Improving a minibinder against glutathione transferase

The starting design is a helical minibinder of 78 residues that rests its third and fourth helices against glutathione transferase. All structures and binding effects here come from computation, not measurement.

Target sequence: MIKLHHLNQSRSLRILWLLEELGQPYEVVSYQRDATTHLAPQSLKQVHPLGKSPVIELDGQVLAESVAITELLIERFAADTLRPAPQSAEYGKYLQWMNFAESSIMVPLLLELFVNKAGITDNEFLSGYIAKEKHNLLSYLNDELEGKSFIVSDKLTGADFMLSFDLIMLAQRGLLNDYPHIKAYADSLSNIDSYQRALQLEAQYDASK

Starting binder sequence: SEAERFVRDVRAAGLDSKSELERALLPYAEDPKFLALLAAELSRRIQEGDPSERAYGDRFIRALASFLLDQYGFNFHH

Modelled complex:
Amino acid sequence: MIKLHHLNQSRSLRILWLLEELGQPYEVVSYQRDATTHLAPQSLKQVHPLGKSPVIELDGQVLAESVAITELLIERFAADTLRPAPQSAEYGKYLQWMNFAESSIMVPLLLELFVNKAGITDNEFLSGYIAKEKHNLLSYLNDELEGKSFIVSDKLTGADFMLSFDLIMLAQRGLLNDYPHIKAYADSLSNIDSYQRALQLEAQYDASK
Amino acid sequence: SEAERFVRDVRAAGLDSKSELERALLPYAEDPKFLALLAAELSRRIQEGDPSERAYGDRFIRALASFLLDQYGFNFHH
Repeated sequence: MIKLHHLNQSRSLRILWLLEELGQPYEVVSYQRDATTHLAPQSLKQVHPLGKSPVIELDGQVLAESVAITELLIERFAADTLRPAPQSAEYGKYLQWMNFAESSIMVPLLLELFVNKAGITDNEFLSGYIAKEKHNLLSYLNDELEGKSFIVSDKLTGADFMLSFDLIMLAQRGLLNDYPHIKAYADSLSNIDSYQRALQLEAQYDASK
Repeated sequence: SEAERFVRDVRAAGLDSKSELERALLPYAEDPKFLALLAAELSRRIQEGDPSERAYGDRFIRALASFLLDQYGFNFHH
């Protein structure tokens, strides 16, 4: 039995989408952000000491970190379809891209959005850091995606699920105009039926609360 | 500054891992101005610091970004 502790508008959407693609039975315990502050709810601390989502329960094991959850679910249920063979030439790049969102791209994107909201836009060090990291990381990713529908192979892998949350959000906010291959990639992912089902489920969870 | 003191104190306490740094940030979850000033101070250390200061700043700013994403998501529309 798979149980997902899913916070709306969070990295947990990666896992909700993966579960819809897998076709395995699963349950969702849904959590909602505070209607006023938009902060993650304290009730998540019942399943993670720092109040994080996603968290899964699988065969008595409680696991956090969306990269680890993605790897475990694919190993268990989709080893032949959602990852390249471990001995293949593609496997190293698969591991690289599985980790890229969390280890690299998230930082400058999130900092830019946050500091604009907080009104601290004239700090030279912060602006310089954000601009440099964005340029380096997004240019690298954009070049990689030229002529590709998926980041690693000719079909979905776990790496696409990991990249999806950040990139689709950027596309929705009109922030990928300088990165046409990323924009095309994010748009293509957002049109996948299982992704659309995940969005519909999240909307249902939000409405039932 | 308060941000400079915070980074110094957290480092002096030996807090180094992502989860330790995120735990140190929890009291400030509802203080976006402090968190933004902290991001600016970490950016300064990354650009102006010696190699050790740059490495620590890099680890901390990544923990801060992950913390912000956990707490706020991409919804910064207040």

The binder's third helix lies along the target's Phe114, Phe125 and Tyr129, while its fourth covers Val107 and Leu110 and forms salt bridges with Arg11 and Lys52. Its second helix and tail add further contacts. Below, substituted residues belong to the binder and their contact partners to the target, and each variant is built on and compared with the best design so far.

Problem: Ser19 grazes Leu50, Ser43 lies against Phe125, Leu126 and Tyr129, and Arg62 touches Val107 and hydrogen-bonds to the Ser103 backbone. What is the expected binding outcome of S19I+S43V+R62H?

Solution: Binding is likely improved, and all three substitutions are kept. Ile19 settles against Leu50, while Val43 and His62 retain their predecessors' contacts. Greasier side chains probably suit the nonpolar surroundings of positions 19 and 43, though no single substitution can be credited.

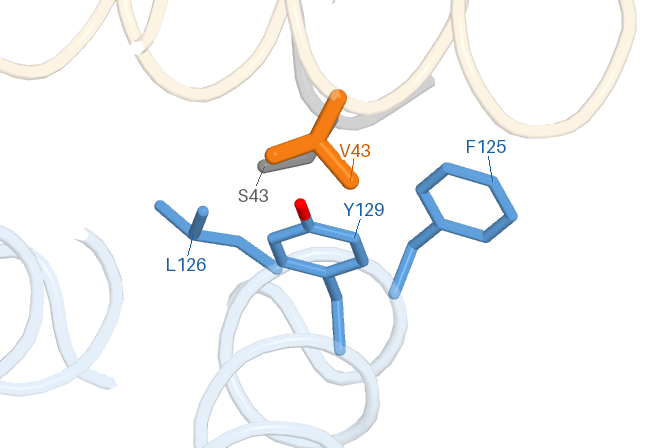
S43V beside the target's Phe125, Leu126 and Tyr129, with the old side chain gray, the new one orange and target residues blue. These views use one predicted model apiece and draw its polar contacts as dashes; the text goes by what most predictions agree on, which may be fewer bonds.

Problem: Pro32, in the third helix, touches Phe114. What happens to binding with P32E?

Solution: It is predicted to improve, and P32E is carried forward. Glu32 keeps the Phe114 contact and adds a salt bridge with Lys117, the likely source of the gain.

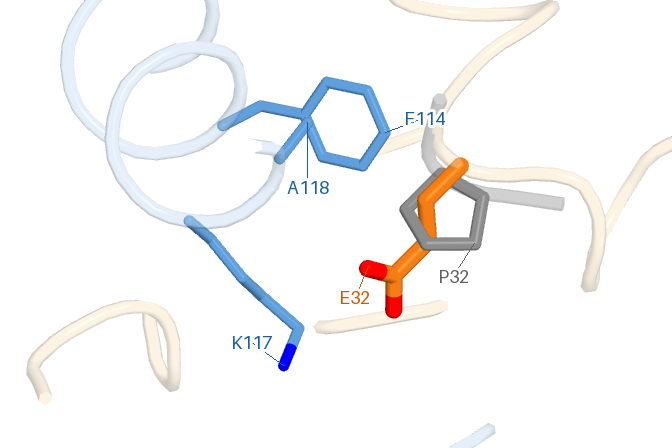
P32E with the target's Phe114, Lys117 and Ala118.

Problem: Val43 sits against Phe125, Leu126 and Tyr129. Would I regret ordering V43F?

Solution: Probably, since predicted binding gets much worse. Phe43 reaches Leu111 and Ile130 but loses Phe125. The ring may be too bulky for a spot that accommodates serine or valine.

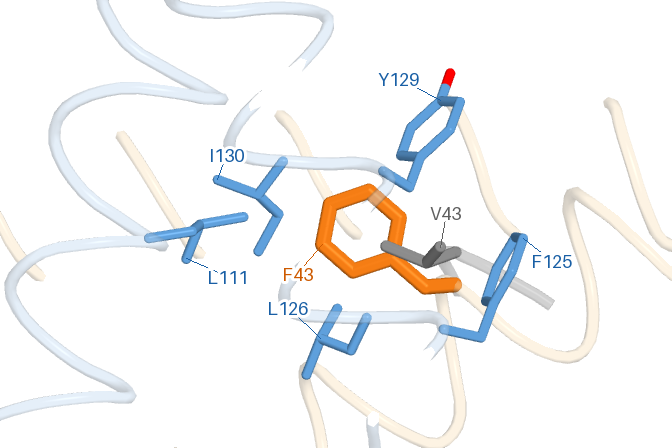
V43F among the target's Leu111, Phe125, Leu126, Tyr129 and Ile130.

Problem: Ala40 only brushes Asn123 and Leu126, and Ile61 rests on Val107 and Leu111. Does the A40I+I61V variant lose affinity?

Solution: Yes, predicted affinity falls sharply. Ile40 presses against Ile120 and Asn123, while Val61 keeps the same partners. The binder's Ala36 shifts from Ile120 to Val115, hinting that added bulk displaces the third helix, but this variant cannot separate the two substitutions.

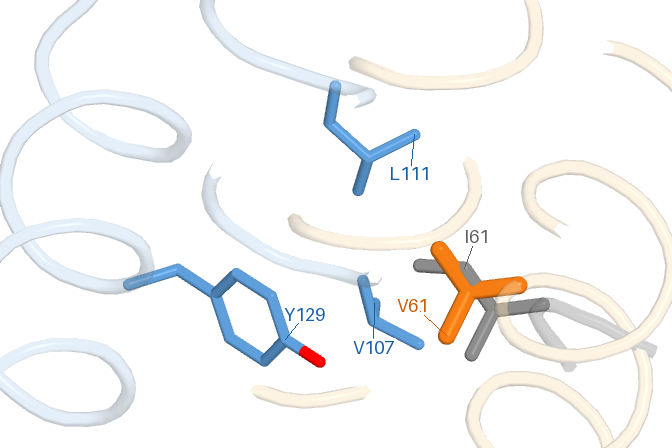
I61V with the target's Val107, Leu111 and Tyr129.

Problem: Ala29 lightly touches Leu39, and Ile61 contacts Val107 and Leu111. His62 meets Ser103, Met106 and Val107 and now hydrogen-bonds to the Glu102 backbone. How does A29E+I61R+H62E affect recognition?

Solution: Modelled recognition suffers. Glu29 gains a salt bridge with Lys45 and a hydrogen bond to Gln42, and Arg61 pairs with Glu133, but Glu62 loses the backbone bond and nearly all its packing. The new charge pairs apparently cannot repay that loss or the cost of placing charges beside a nonpolar patch.

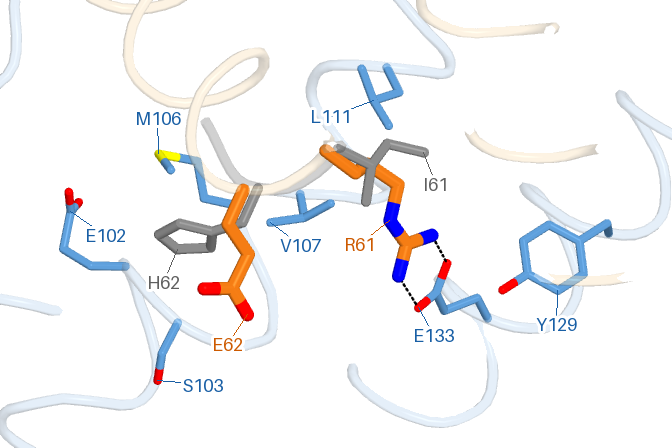
I61R and H62E with the target's Glu102, Ser103, Met106, Val107, Leu111, Tyr129 and Glu133.

Problem: Glu48 makes slight contact with Phe125, and Tyr72 lies against Leu39 and Phe114. What outcome is expected for E48L+Y72Q?

Solution: Binding is likely impaired. Leu48 leans on Phe125 and Gln72 keeps both partners, so the contacts offer no clear explanation. Glutamine may cover these nonpolar neighbors less well than an aromatic ring.

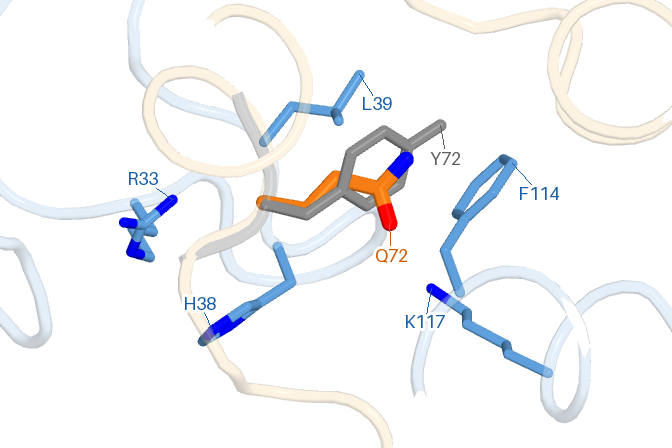
Y72Q with the target's Arg33, His38, Leu39, Phe114 and Lys117.

Problem: His62 bonds to the Glu102 backbone and touches Ser103, Met106 and Val107, while Asn75 hydrogen-bonds to Gln9. What happens to binding if we go with H62Y+N75Q?

Solution: It is predicted to get much weaker. Gln75 adds a hydrogen bond to His38. Tyr62 keeps its backbone bond but loses Ser103 and Val107, and the binder's Ser66 loses its backbone bond to Arg11. The larger ring may unsettle the fourth helix, though either substitution could be responsible.

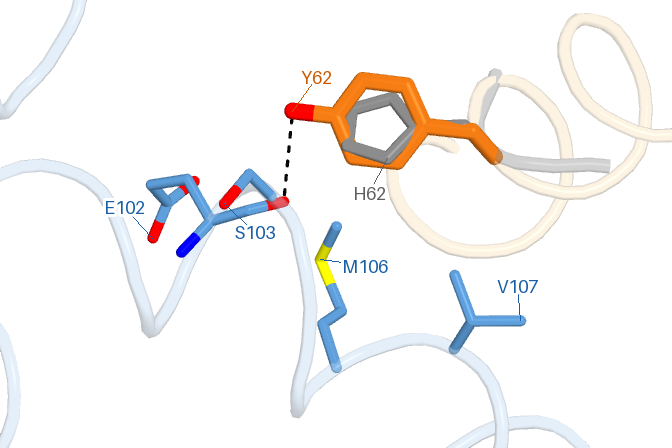
H62Y with the target's Glu102, Ser103, Met106 and Val107.

Problem: Leu35 touches Phe114, and the Gln71 backbone hydrogen-bonds to Arg33 and Ala40. Is L35M+Q71N an order I would regret?

Solution: Probably, as computed binding gets worse. Both new residues preserve those interactions, and the binder's Gln47 slips off Phe125. The contacts leave the cause unclear.

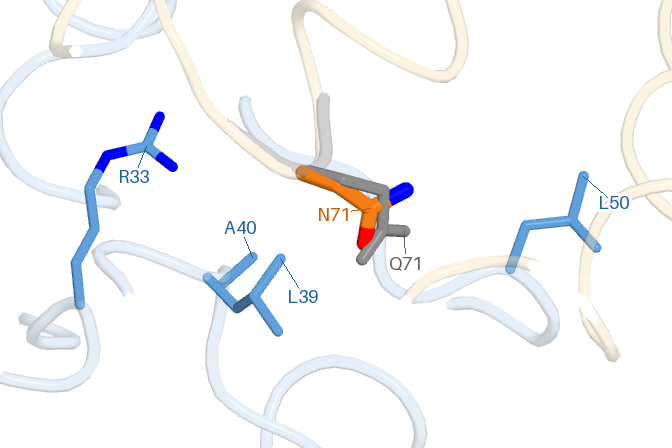
Q71N with the target's Arg33, Leu39, Ala40 and Leu50.

Problem: Ile19 rests on Leu50, Leu69 contacts Arg11, Met106 and Leu110, and Gln71 makes backbone bonds to Arg33 and Ala40. Does I19D+L69Q+Q71I cost affinity?

Solution: Yes, a large loss is predicted. Asp19 gives up Leu50 and sits near the like-charged Glu65. Gln69 loses Met106, and Ile71 gains Leu39 but drops the Arg33 bond. Charge repulsion and poorer nonpolar packing may both contribute.

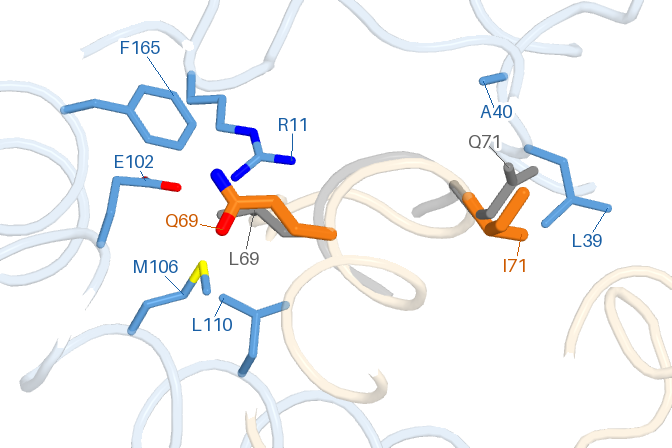
L69Q and Q71I with the target's Arg11, Leu39, Ala40, Glu102, Met106, Leu110 and Phe165.

Problem: Arg23 lies against Leu50, and Ile61 against Val107 and Leu111. How well does the R23Y+I61F variant recognize the target?

Solution: Predicted recognition suffers badly. The binder cannot be placed reliably, so its new contacts are unknown. A rigid ring might fit poorly at either position.

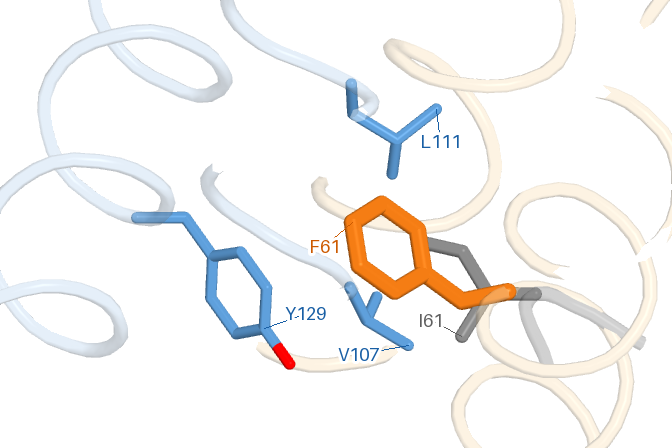
I61F with the target's Val107, Leu111 and Tyr129.

Problem: Leu68 touches Phe114, and Asp70 forms salt bridges with Arg11 and Lys52. What is the expected effect of L68W+D70E?

Solution: Binding is likely to be severely impaired, and again no trustworthy arrangement emerges. Both substitutions enlarge side chains in the fourth helix, so crowding is plausible but unconfirmed.

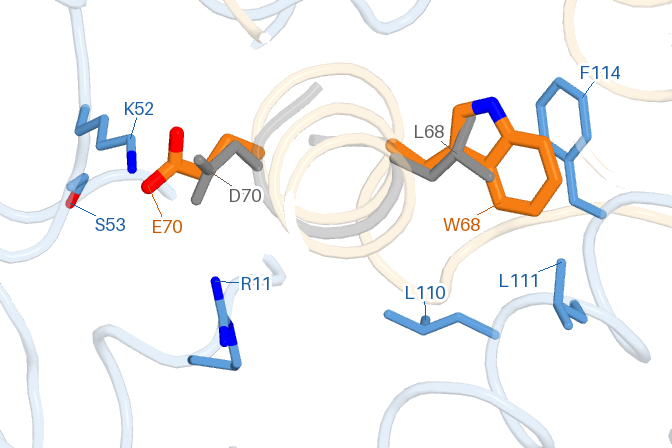
D70E and L68W with the target's Arg11, Lys52, Ser53, Leu110, Leu111 and Phe114.

Problem: Glu30, in a loop, touches Leu39, and Ile61 touches Val107 and Leu111. What does E30G+I61V do to binding?

Solution: Predicted binding improves, and both substitutions are kept. Gly30 scarcely reaches Leu39 and Val61 retains its partners, so contacts do not explain the gain, although glycine may relax the loop. Since valine is acceptable here, A40I becomes the likelier cause of the drop with A40I+I61V.

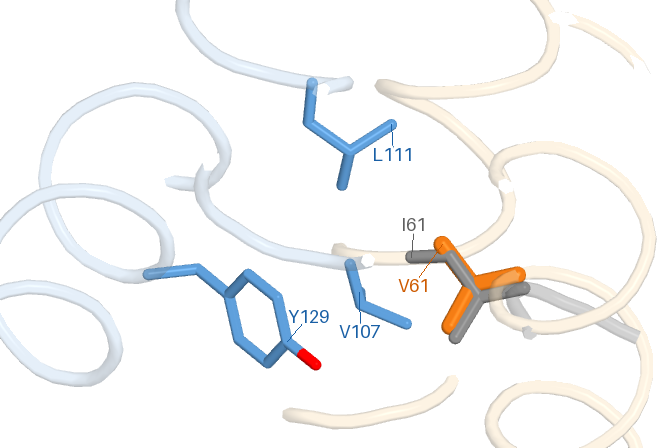
I61V beside the target's Val107, Leu111 and Tyr129.

Problem: In the tail, Gly73 skims Gln9, Arg33 and Leu110, and His77 skims Arg173. Would I regret ordering G73D+H77Y?

Solution: Probably, because modelled binding gets far worse. Asp73 presses against Gln9 and Arg33, Tyr77 stays peripheral, and the binder's His62 loses Met106. Glycine may allow a turn or close approach that aspartate hinders, though it was not replaced alone.

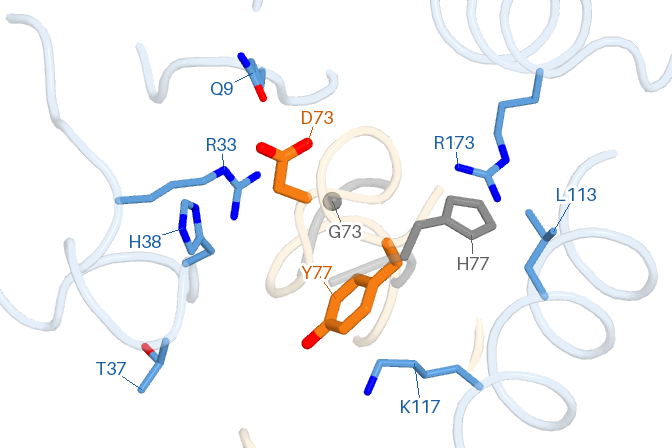
G73D and H77Y with the target's Gln9, Arg33, Thr37, His38, Leu113, Lys117 and Arg173.

Problem: Glu32 touches Phe114 and pairs with Lys117, while Leu69 contacts Arg11, Met106 and Leu110. Does the E32F+L69Q variant lose affinity?

Solution: Yes, it is predicted to. Phe32 adds contact with Ala118 but forfeits the salt bridge. Gln69 gains a hydrogen bond to Arg11 but again loses Met106. Either trade could account for the decline.

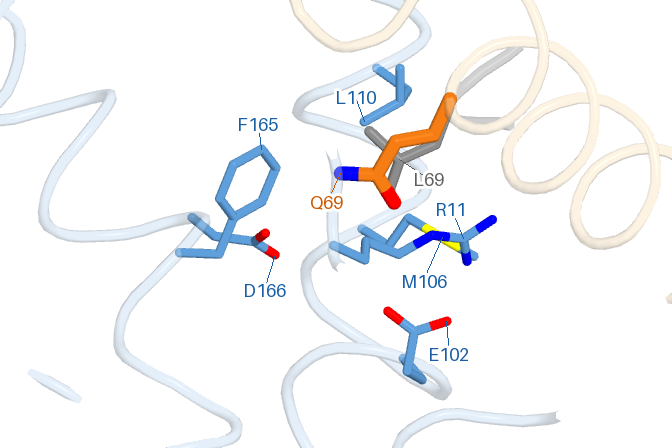
L69Q with the target's Arg11, Glu102, Met106, Leu110, Phe165 and Asp166.

Problem: Gln71 makes backbone bonds to Arg33 and Ala40, and Phe74 nestles among Leu109, Leu110, Leu113, Phe165, Asp166 and Met169, its backbone bonded to Arg173. What does Q71A+F74L mean for recognition?

Solution: Computed recognition suffers greatly. All those backbone bonds survive, but Leu74 packs only against Phe165 and Met169. An underfilled pocket is the likeliest reason, though Ala71 may contribute.

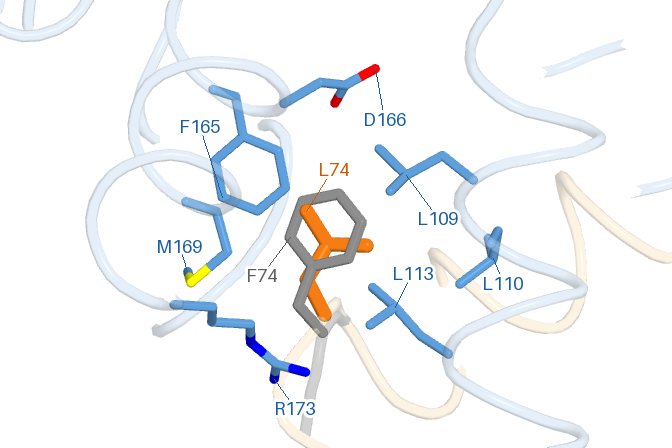
F74L among the target's Leu109, Leu110, Leu113, Phe165, Asp166, Met169 and Arg173.

Problem: Asp70 forms salt bridges with Arg11 and Lys52. What binding outcome is expected for D70I?

Solution: Binding is likely to be strongly impaired. Ile70 touches Lys52 and gains a backbone bond to Arg33, but both salt bridges vanish. This lone substitution suggests that the positively charged pair needs an acidic partner.

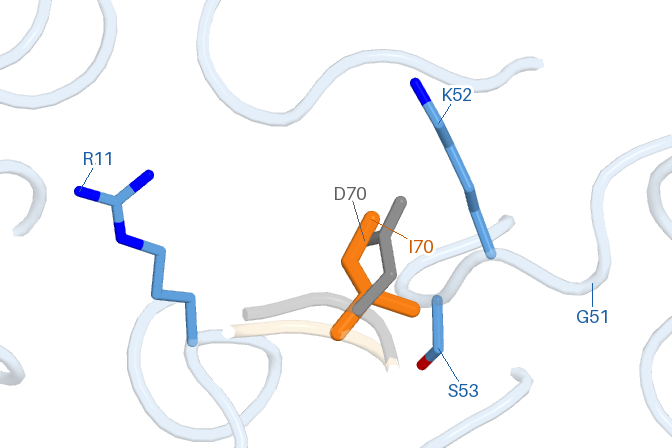
D70I with the target's Arg11, Gly51, Lys52 and Ser53.

The best design overall carries S19I+E30G+P32E+S43V+I61V+R62H. It is confidently placed and is predicted to bind far better than the starting design.

Final binder sequence: SEAERFVRDVRAAGLDSKIELERALLPYAGDEKFLALLAAELVRRIQEGDPSERAYGDRFVHALASFLLDQYGFNFHH

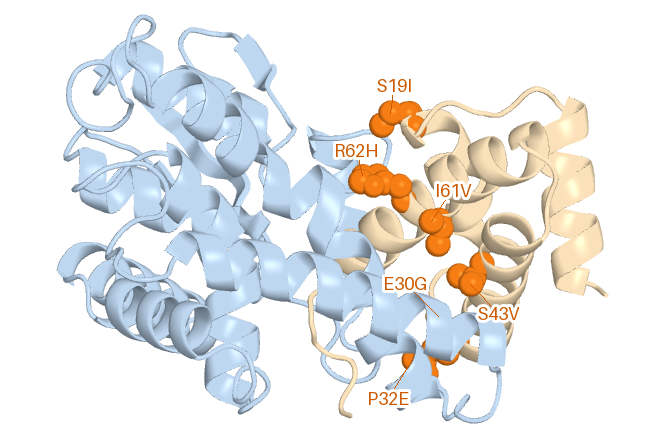
The final complex, with the target pale blue, the binder pale orange and side chains that differ from the start as orange spheres.

Against this target, the predictions favor acidic binder residues facing its positive charges: Asp70 for Arg11 and Lys52, and Glu32 for Lys117. They also favor a compact Val43 against the target's Phe125, Leu126 and Tyr129. Each of these positions has a single substitution as evidence.

Less directly, the predictions favor Phe74 in the target's hydrophobic pocket, Leu69 over Met106 and Leu110, Tyr72 against Leu39 and Phe114, and Ile19 on Leu50. Along the target's Glu102 to Leu111 stretch, they prefer valine or isoleucine at binder position 61 and histidine at 62. They argue against extra bulk at binder positions 40, 43, 68 and 73, an acid near the target's Glu65, and trading snug nonpolar contacts for new polar ones.